Biochemist: A glycine sits within a helix at this site, leaving a patch of backbone with no side chain to cover it. The target is a DUF1657 domain-containing protein from Clostridium: MPTGTKLETALASAKGLAADMKTFSLDTDNEQAKQMFNQLASTMDGVEQSLQSRLDFVKQQEPQYNK

The starting binder is an antibody Fv: VH: EVQLVESGGGLVQPGGSLRLSCAASGFTMKYFDMNWVRQAPGKGLEWVGQIFSKSHDGTTHYAESVKGRFTISRDDSKNSLYLQMNSLKTEDTAVYYCARIDILGFLYRDYWGQGTTVTVSS VL: DIVMTQTPLSLSVTPGQPASISCKSSQSLFNILGINVLNWVLQKPGQSPQRLIYEASNRDSGVPDRFSGSGSGTDFTLKISRVEAEDVGVYYCMQLYLPYTFGQGTKLEIK

A model of the two together, with the target as the first chain:
């Protein structure tokens, strides 16, 4: 059972990967590579939704995570 | 359960404007690329355009047939997608579908709305 | 734009018989991740389109195993091993390099 702190860490990692993939897409002139990095950024955004939804559920169940 | 519901279709004269809406439920729209796809009467499917997920800072892409005339936007607070259609032509007559289309396919399913009908006629 | 060419454009099939639909792209759909960005989409009469196959060969959830996709690069095939009445509709191949494009569609009918 992941804690709220572990979920927050994973969420930050997903956001970081999405930003990195977007940066990589902007830095390349190769059109196929650009589209691949855009795809990966979008994929990481979807993962972020899943992690955010789980974190919100954990916060509702264990109020000690609310500040 | 994911649902996409289009609205705003109707009859409009050539040169007119129309704004389509797509309300999403069951997922948070900003995390996904969102698409408009159309189908003229008796014809096949034609992709219209896409707005990318949140990390792309509002980036959109369009089919050549609609560039400069159509604008896709998203309102995250309403979980809704929009298609602003200007300078409409009779060729734009179609059923317009809102779609969540996942490029890789293995993590997420695709979803399509029921469609809304746009008729451009004198 | 990548042009997608489907053959045949129409099929009339006796129930229980196989069907095969070909799709060719004007450029390779094989990406640097080793994935063919090719989907098969079915539009049943009076319904919205629905995805059947993703990445050329993977059946979507709930799609019967009589449907199979194959091919790579520029040449792709959708096969139905035993056509059933519920399979009627128009089948499209769709490529997923922006701008996305569809084949012309193949209308499947029961005779």
């Amino acid at each position: 059972m992941p804690t709220g702190t572990k979920l927050e860490t994973a969420l930050a990692s997903a956001k970081g990967l999405a930003a990195d993939m977007k940066t990589f897409s902007l830095d390349t002139d190769n059109e196929q590579a650009k589209q691949m990095f855009n795809q990966l950024a979008s994929t990481m955004d979807g993962v972020e939704q899943s992690l955010q939804s789980r974190l919100d559920f954990v916060k509702q169940q264990e109020p000690q995570y609310n500040k | 359960e994911v649902q996409l519901v289009e609205s705003g279709g109707g009859l409009v004269q050539p040169g007119g404007s129309l704004r389509l809406s797509c309300a999403a439920s069951g997922f948070t729209m900003k995390y996904f690329d969102m698409n408009w796809v159309r189908q003229a009467p008796g014809k096949g499917l034609e992709w219209v355009g896409q707005i990318f997920s949140k990390s792309h800072d509002g980036t959109t892409h369009y089919a050549e047939s609609v560039k400069g005339r159509f604008t896709i936007s998203r309102d995250d607070s309403k979980n809704s997608l929009y298609l602003q259609m200007n300078s409409l032509k009779t060729e734009d007559t179609a059923v317009y579908y809102c779609a969540r289309i996942d490029i890789l396919g293995f993590l997420y399913r695709d979803y399509w709305g029921q469609g809304t009908t746009v008729t451009v006629s004198s | 734009d990548i042009v997608m060419t489907q053959t045949p454009l129409s099929l009339s099939v006796t129930p229980g018989q196989p069907a095969s639909i070909s799709c060719k792209s004007s450029q390779s759909l094989f990406n640097i991740l080793g994935i063919n960005v090719l989907n098969w989409v079915l539009q049943k009469p009076g319904q919205s389109p629905q995805r059947l196959i993703y990445e050329a060969s993977n059946r979507d959830s709930g799609v019967p195993d009589r449907f199979s996709g194959s091919g790579s690069g520029t040449d792709f095939t959708l096969k139905i091993s035993r056509v059933e009445a519920e399979d009627v509709g128009v089948y499209y191949c769709m490529q997923l390099y922006l701008p996305y494009t569809f084949g012309q569609g193949t209308k499947l009918e029961i005779k």

Structural biologist: That is Gly46. Target residues take no prefix, while H: and L: mark the antibody's heavy and light chains, each numbered sequentially. All structures and outcomes here are computed predictions, not laboratory measurements.

Biochemist: What happens in the first step, H:Tyr108 to Phe?

Structural biologist: This CDR-H3 tyrosine lies against Gly46 and hydrogen-bonds to the backbone of Gly46 and Val47. With phenylalanine, predicted affinity is higher, making this the best design so far. The ring covers Thr43, Gly46 and Val47, suggesting that this patch prefers a nonpolar face to a hydroxyl. Among other shifts, H:Asp102 gains a hydrogen bond to Thr43, while H:His56 loses its bond to Lys22.

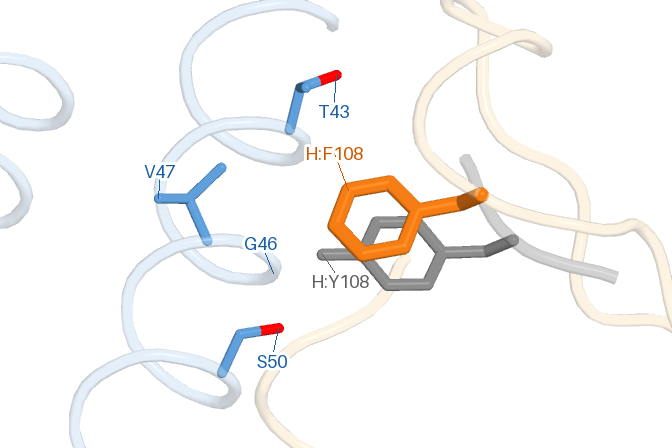
H:Tyr108 to Phe, with the old side chain gray, the new one orange, and target residues Thr43, Gly46, Val47 and Ser50 blue. Each close-up shows one of several predicted models, with close polar atoms joined by dashes; a bond that most other predictions lack is treated as absent in the text.

Biochemist: And H:Phe32 to Thr with L:Tyr97 to Asn?

Structural biologist: The CDR-H1 phenylalanine rests on Gly46 and Gln49, and the CDR-L3 tyrosine on Gln32. The pair is expected to reduce affinity sharply and is dropped. No reliable binding arrangement emerges. Small polar residues probably cannot replace the rings' surface, though either mutation could be responsible.

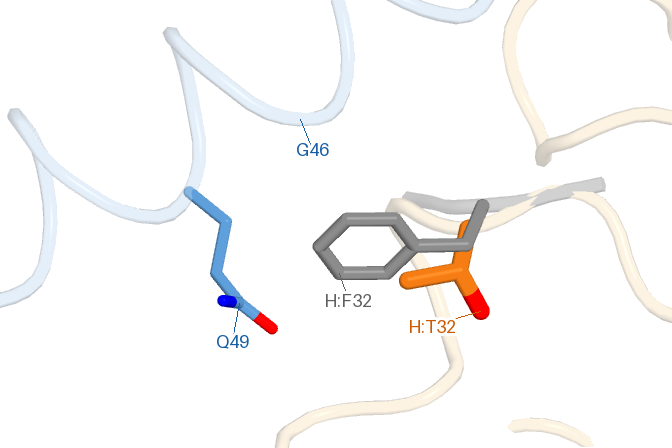
H:Phe32 to Thr, overlaid on the earlier pose, near Gly46 and Gln49.

Biochemist: What about H:Tyr31 to His with L:Leu96 to Tyr?

Structural biologist: H:Tyr31, in CDR-H1, spans Asp45, Glu48 and Gln49, with a backbone hydrogen bond to Gly46. In CDR-L3, the backbone of L:Leu96 bonds to Gln39. This variant is far less likely to bind, by the model, and its placement is uncertain. Histidine may cover too little helix, or the added tyrosine may crowd its loop.

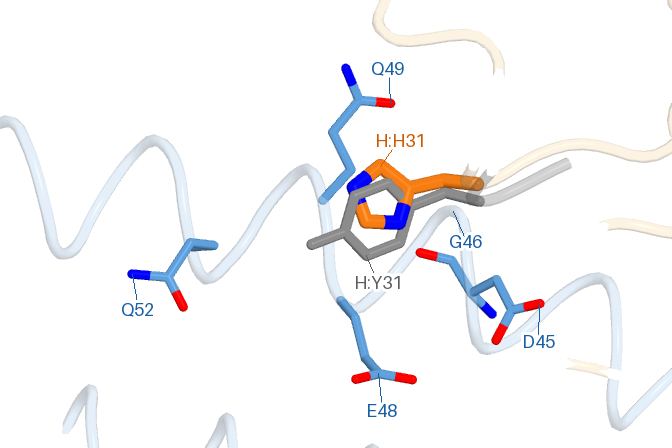
H:Tyr31 to His beside Asp45, Gly46, Glu48 and Gln49.

Biochemist: How does H:Ser55 to Leu fare with H:Leu104 to Val?

Structural biologist: The CDR-H2 serine hydrogen-bonds to Asp45 through both backbone and side chain, and the CDR-H3 leucine touches Leu40 and Thr43. The modelled interaction gets weaker, so neither mutation stays. H:Leu55 meets Ala41 but gives up the Asp45 bonds, and the shorter valine reaches only Thr43. Those losses plausibly outweigh new contacts elsewhere with Gln35 and Gln39.

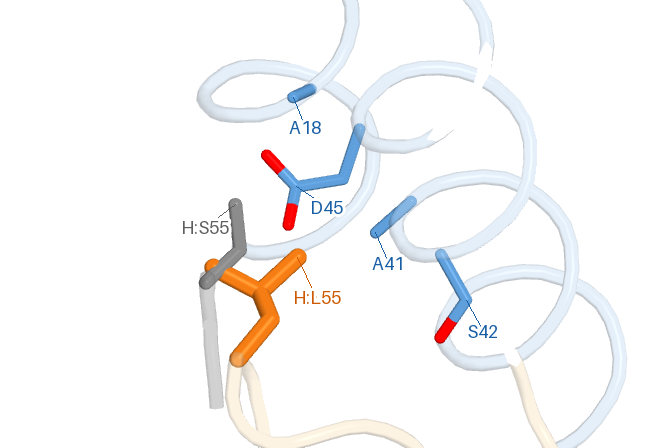
H:Ser55 to Leu among Ala18, Ala41, Ser42 and Asp45.

Biochemist: What comes of H:Ser53 to Tyr with L:Tyr97 to Gln?

Structural biologist: H:Ser53, in CDR-H2, nestles against Ser42 and Asp45 and hydrogen-bonds to both, while L:Tyr97 contacts Gln32. Predicted affinity is much lower. There is no trustworthy complex to inspect, but a tyrosine may simply not fit where the serine sits, and losing the light-chain ring may add to the cost.

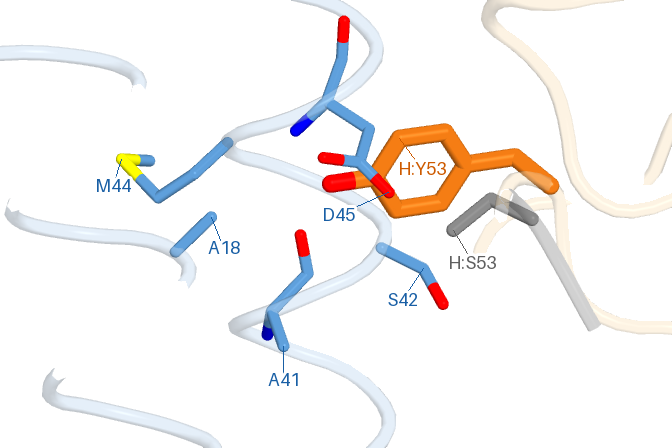
H:Ser53 to Tyr, superimposed on the earlier pose, with Ala41, Ser42 and Asp45.

Biochemist: And in the light chain alone, L:Gln27 to Trp with L:Tyr97 to His?

Structural biologist: Both original residues engage the target's Gln32, the CDR-L1 glutamine by a hydrogen bond and the tyrosine by packing. The mutations are predicted to diminish binding greatly. The new contacts are unresolved, though disturbing both partners of Gln32 could loosen this end of the interface.

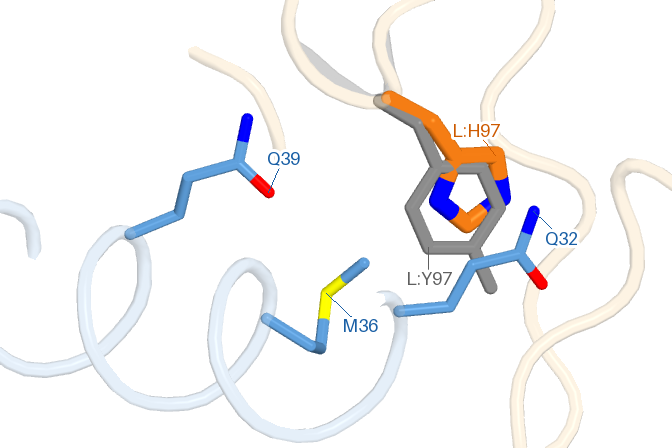
L:Tyr97 to His, placed on the earlier pose, by Gln32, Met36 and Gln39.

Biochemist: What about H:Tyr31 to Thr with H:Ile103 to Met?

Structural biologist: The tyrosine covers Asp45, Glu48 and Gln49, and the CDR-H3 isoleucine touches Met36 and Gln39. The modelled interaction gets much weaker, with no settled geometry. Threonine probably lacks the ring's reach, but its effect cannot be separated from methionine's.

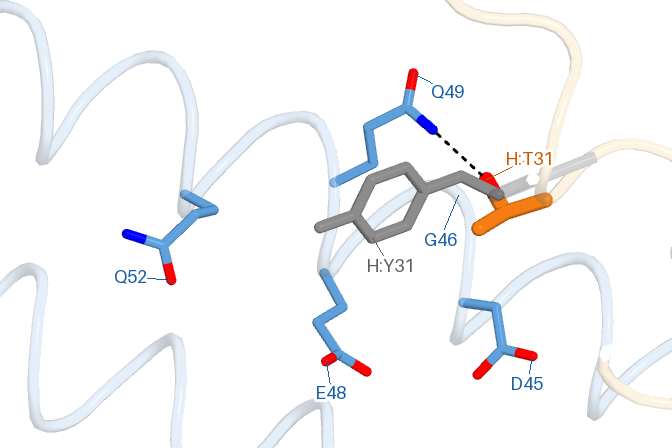
H:Tyr31 to Thr facing Asp45, Glu48 and Gln49.

Biochemist: How about H:Ile103 to Phe with L:Ile32 to Leu?

Structural biologist: H:Ile103 sits against Met36 and Gln39, and L:Ile32, in CDR-L1, against Met36 and Phe37. This step is expected to enhance affinity, and both mutations join the best design so far. The phenylalanine lies on Gln39, and the leucine on Ala33 and Met36. H:His56 regains its bond to Lys22, although H:Asp102 loses its bond to Thr43. The reshaped nonpolar surface may seat the helix better, but neither mutation can be credited alone.

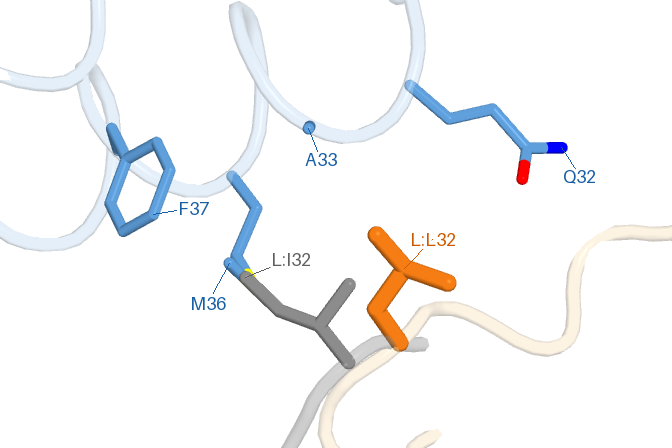
L:Ile32 to Leu alongside the target's Gln32, Ala33, Met36 and Phe37.

Biochemist: From there, what does H:Tyr31 to Trp do with L:Tyr97 to Leu?

Structural biologist: H:Tyr31 still spans Asp45, Glu48 and Gln49, while L:Tyr97 now leans on Gln35. Predicted affinity is far lower, and the antibody finds no convincing position. Tryptophan may be too bulky despite being aromatic, or leucine may be a poor substitute for a flat ring.

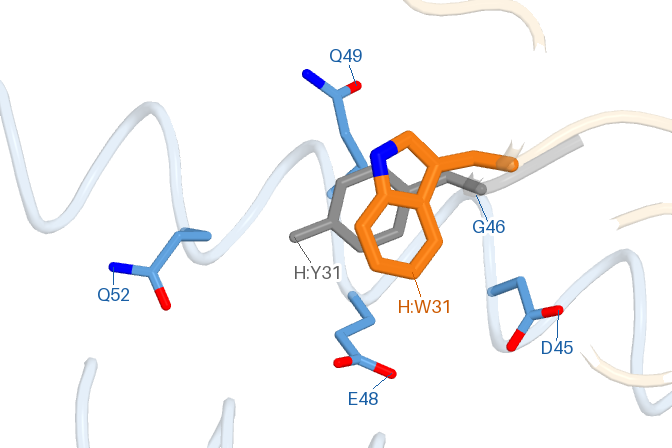
H:Tyr31 to Trp near Asp45, Glu48, Gln49 and Gln52.

Biochemist: And H:Phe27 to Ala with H:Tyr31 to Gln?

Structural biologist: Both are in CDR-H1, where H:Phe27 only grazes Gln49 and H:Tyr31 lies along the helix from Asp45 to Gln49. By the model, this design is much less likely to bind. Its contacts cannot be assigned. Besides removing the tyrosine's packing, the pair might deprive the loop of internal support from the phenylalanine.

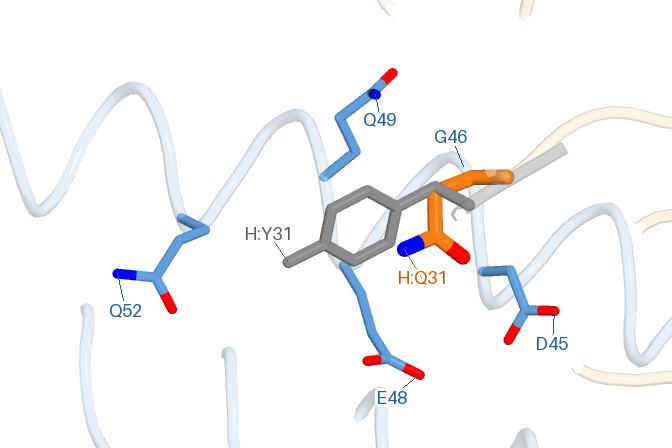
H:Tyr31 to Gln with Asp45, Gly46, Glu48 and Gln49.

Biochemist: What follows from H:His56 to Lys with L:Leu32 to Phe?

Structural biologist: The CDR-H2 histidine hydrogen-bonds to Lys22, Ser42 and the backbone of Asn38, and the leucine contacts Ala33 and Met36. The combination is expected to reduce affinity severely. No dependable structure results, but lysine would put a positive charge near Lys22, and phenylalanine could overfill the leucine's space.

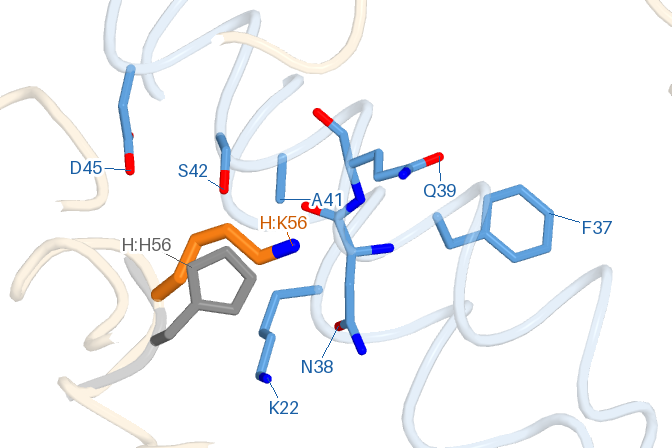
H:His56 to Lys, overlaid on the earlier pose, among Lys22, Asn38 and Ser42.

Biochemist: What about H:Phe32 to Leu with L:Leu96 to Lys?

Structural biologist: The phenylalanine covers Gly46 and Gln49, and the leucine's backbone bonds to Gln39. Predicted affinity is lower, so the best design so far stands. H:Leu32 only skims Gly46 and Gln49, and L:Lys96 brushes Gln39 without the hydrogen bond. A flat ring probably suits the exposed glycine better than a branched chain, though the lost bond may also matter.

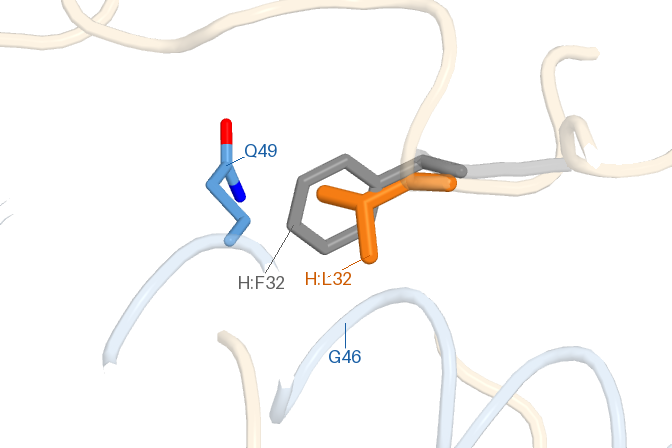
H:Phe32 to Leu opposite Gly46 and Gln49.

Biochemist: And H:Asp33 to Tyr with H:Phe108 to His?

Structural biologist: The CDR-H1 aspartate hydrogen-bonds to Ser42, while the phenylalanine rests on Gly46 and Val47. This step is predicted to diminish binding steeply and leaves the complex ill defined. Tyrosine may be too large beside Ser42, or histidine too polar for the glycine patch.

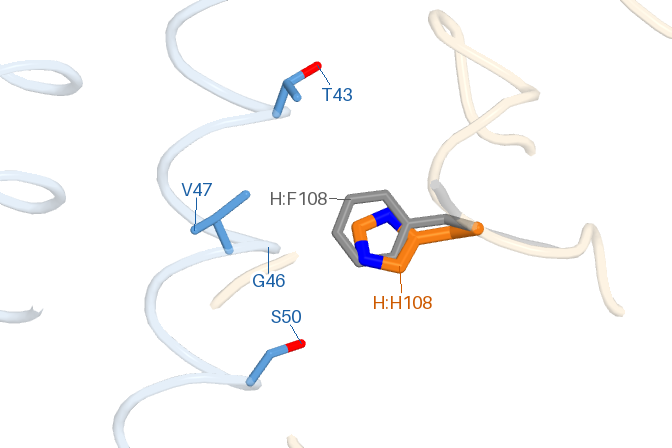
H:Phe108 to His, superimposed on the earlier pose, by Thr43, Gly46 and Val47.

Biochemist: How does H:Tyr31 to Ile fare with H:Phe103 to Arg?

Structural biologist: The tyrosine lies across Asp45, Glu48 and Gln49, and the phenylalanine against Gln39. The modelled interaction gets far weaker, without a credible docking. Isoleucine may not reproduce the ring's broad contact, and arginine could bring an unpaired charge into the interface.

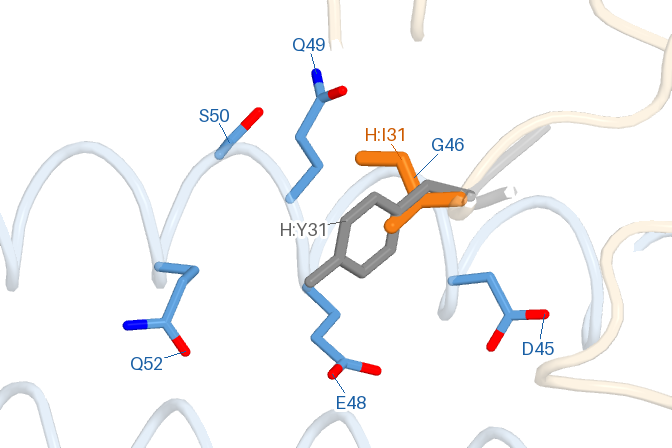
H:Tyr31 to Ile, placed on the earlier pose, beside Asp45, Glu48 and Gln49.

Biochemist: What about H:Phe52 to Met with H:Asp102 to Glu?

Structural biologist: H:Phe52, in CDR-H2, hardly reaches Asn38 and Ser42, and H:Asp102, in CDR-H3, now only grazes Thr43. The pair is predicted to boost binding and is carried forward. Methionine settles against Asn38, while glutamate makes no consistent target contact. Methionine's flexibility may allow a closer fit, but the contacts do not reveal whether glutamate contributes.

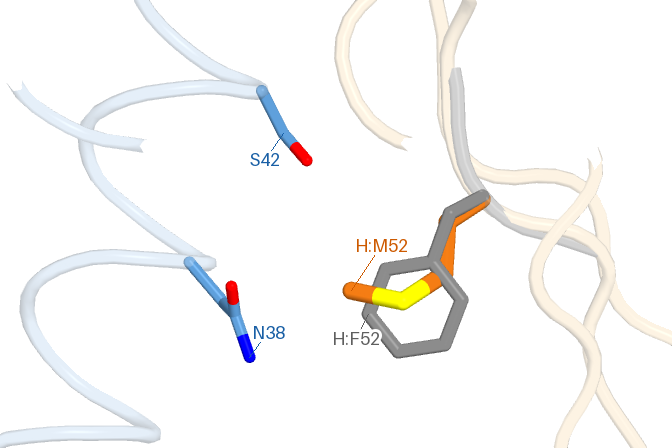
H:Phe52 to Met next to Asn38 and Ser42.

Biochemist: And H:Phe108 to Trp on its own?

Structural biologist: The phenylalanine covers Gly46 and Val47. Predicted affinity is essentially unchanged, so it stays. Tryptophan keeps those contacts and adds Thr43, suggesting that the patch accepts a larger, mostly nonpolar ring without rewarding it.

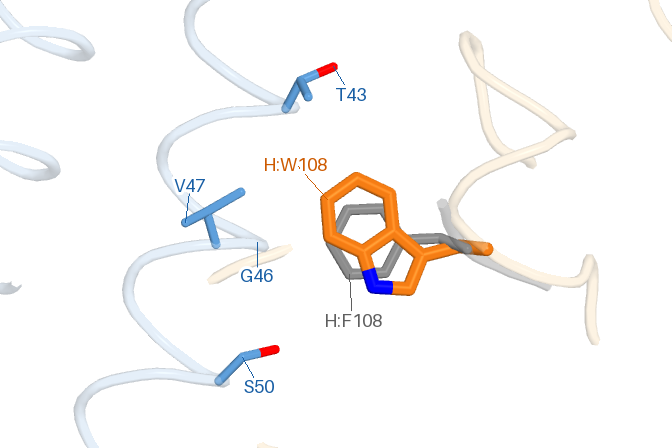
H:Phe108 to Trp over Thr43, Gly46, Val47 and Ser50.

Biochemist: What does H:His56 to Gln do with H:Phe103 to Gln?

Structural biologist: The histidine links Lys22, Ser42 and Asn38, and the phenylalanine contacts Gln39. Predicted affinity is much lower, and both mutations are discarded. H:Gln56 holds on to Asn38 but loses Lys22 and Ser42. H:Gln103 gains a hydrogen bond to Gln39, while L:Leu96 loses its own. The new bond apparently cannot make up for the disrupted network.

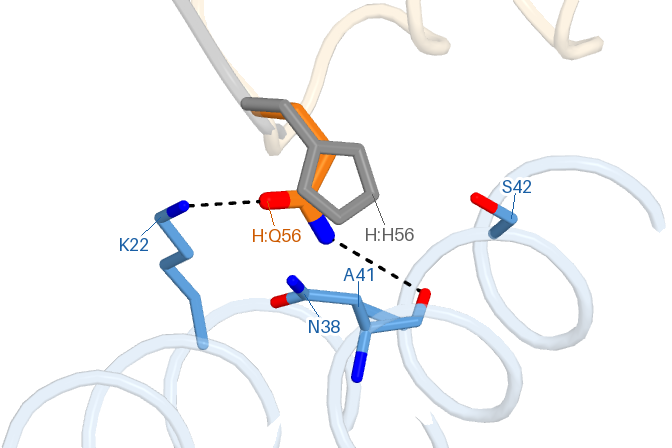
H:His56 to Gln amid Lys22, Asn38, Ala41 and Ser42.

Biochemist: Which design comes out best overall?

Structural biologist: The one combining H:Phe52 to Met, H:Asp102 to Glu, H:Ile103 to Phe, H:Tyr108 to Phe and L:Ile32 to Leu. Its predicted affinity is far higher than the starting design's, and its interface is modelled with confidence. Its sequence is: VH: EVQLVESGGGLVQPGGSLRLSCAASGFTMKYFDMNWVRQAPGKGLEWVGQIMSKSHDGTTHYAESVKGRFTISRDDSKNSLYLQMNSLKTEDTAVYYCARIEFLGFLFRDYWGQGTTVTVSS VL: DIVMTQTPLSLSVTPGQPASISCKSSQSLFNLLGINVLNWVLQKPGQSPQRLIYEASNRDSGVPDRFSGSGSGTDFTLKISRVEAEDVGVYYCMQLYLPYTFGQGTKLEIK

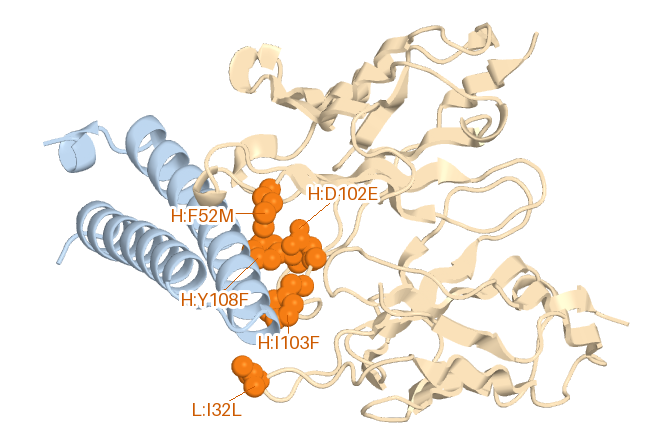
The whole final complex, with the target pale blue, the binder pale orange, and side chains that differ from the start as orange spheres.

Biochemist: So what does this target want from a binder?

Structural biologist: The predictions favor aromatic rings around Gly46: phenylalanine or tryptophan at H:108, phenylalanine at H:32, and tyrosine at H:31. Around Ser42 and Asp45, they favor compact hydrogen-bonding residues, namely H:Asp33, H:Ser53 and H:Ser55, with H:His56 reaching Lys22 and H:Lys54 forming a salt bridge to Glu48.

Toward the other end, they favor fitted nonpolar packing, with H:Met52 on Asn38, H:Phe103 on Gln39, and L:Leu32 and L:Leu33 on Met36. L:Tyr97 covers Gln32 and Gln35, while the neighboring CDR-L3 backbone bonds to Gln35 and Gln39.

They argue against replacing H:Tyr31, H:Phe32, H:His56 or L:Tyr97, putting bulky residues at the small polar positions, or making H:103 polar or charged. Those warnings all come from paired mutations, so individual blame is uncertain. The cleanest evidence is at H:108, where the predictions favor a largely nonpolar ring against the glycine over tyrosine and its hydrogen bonds.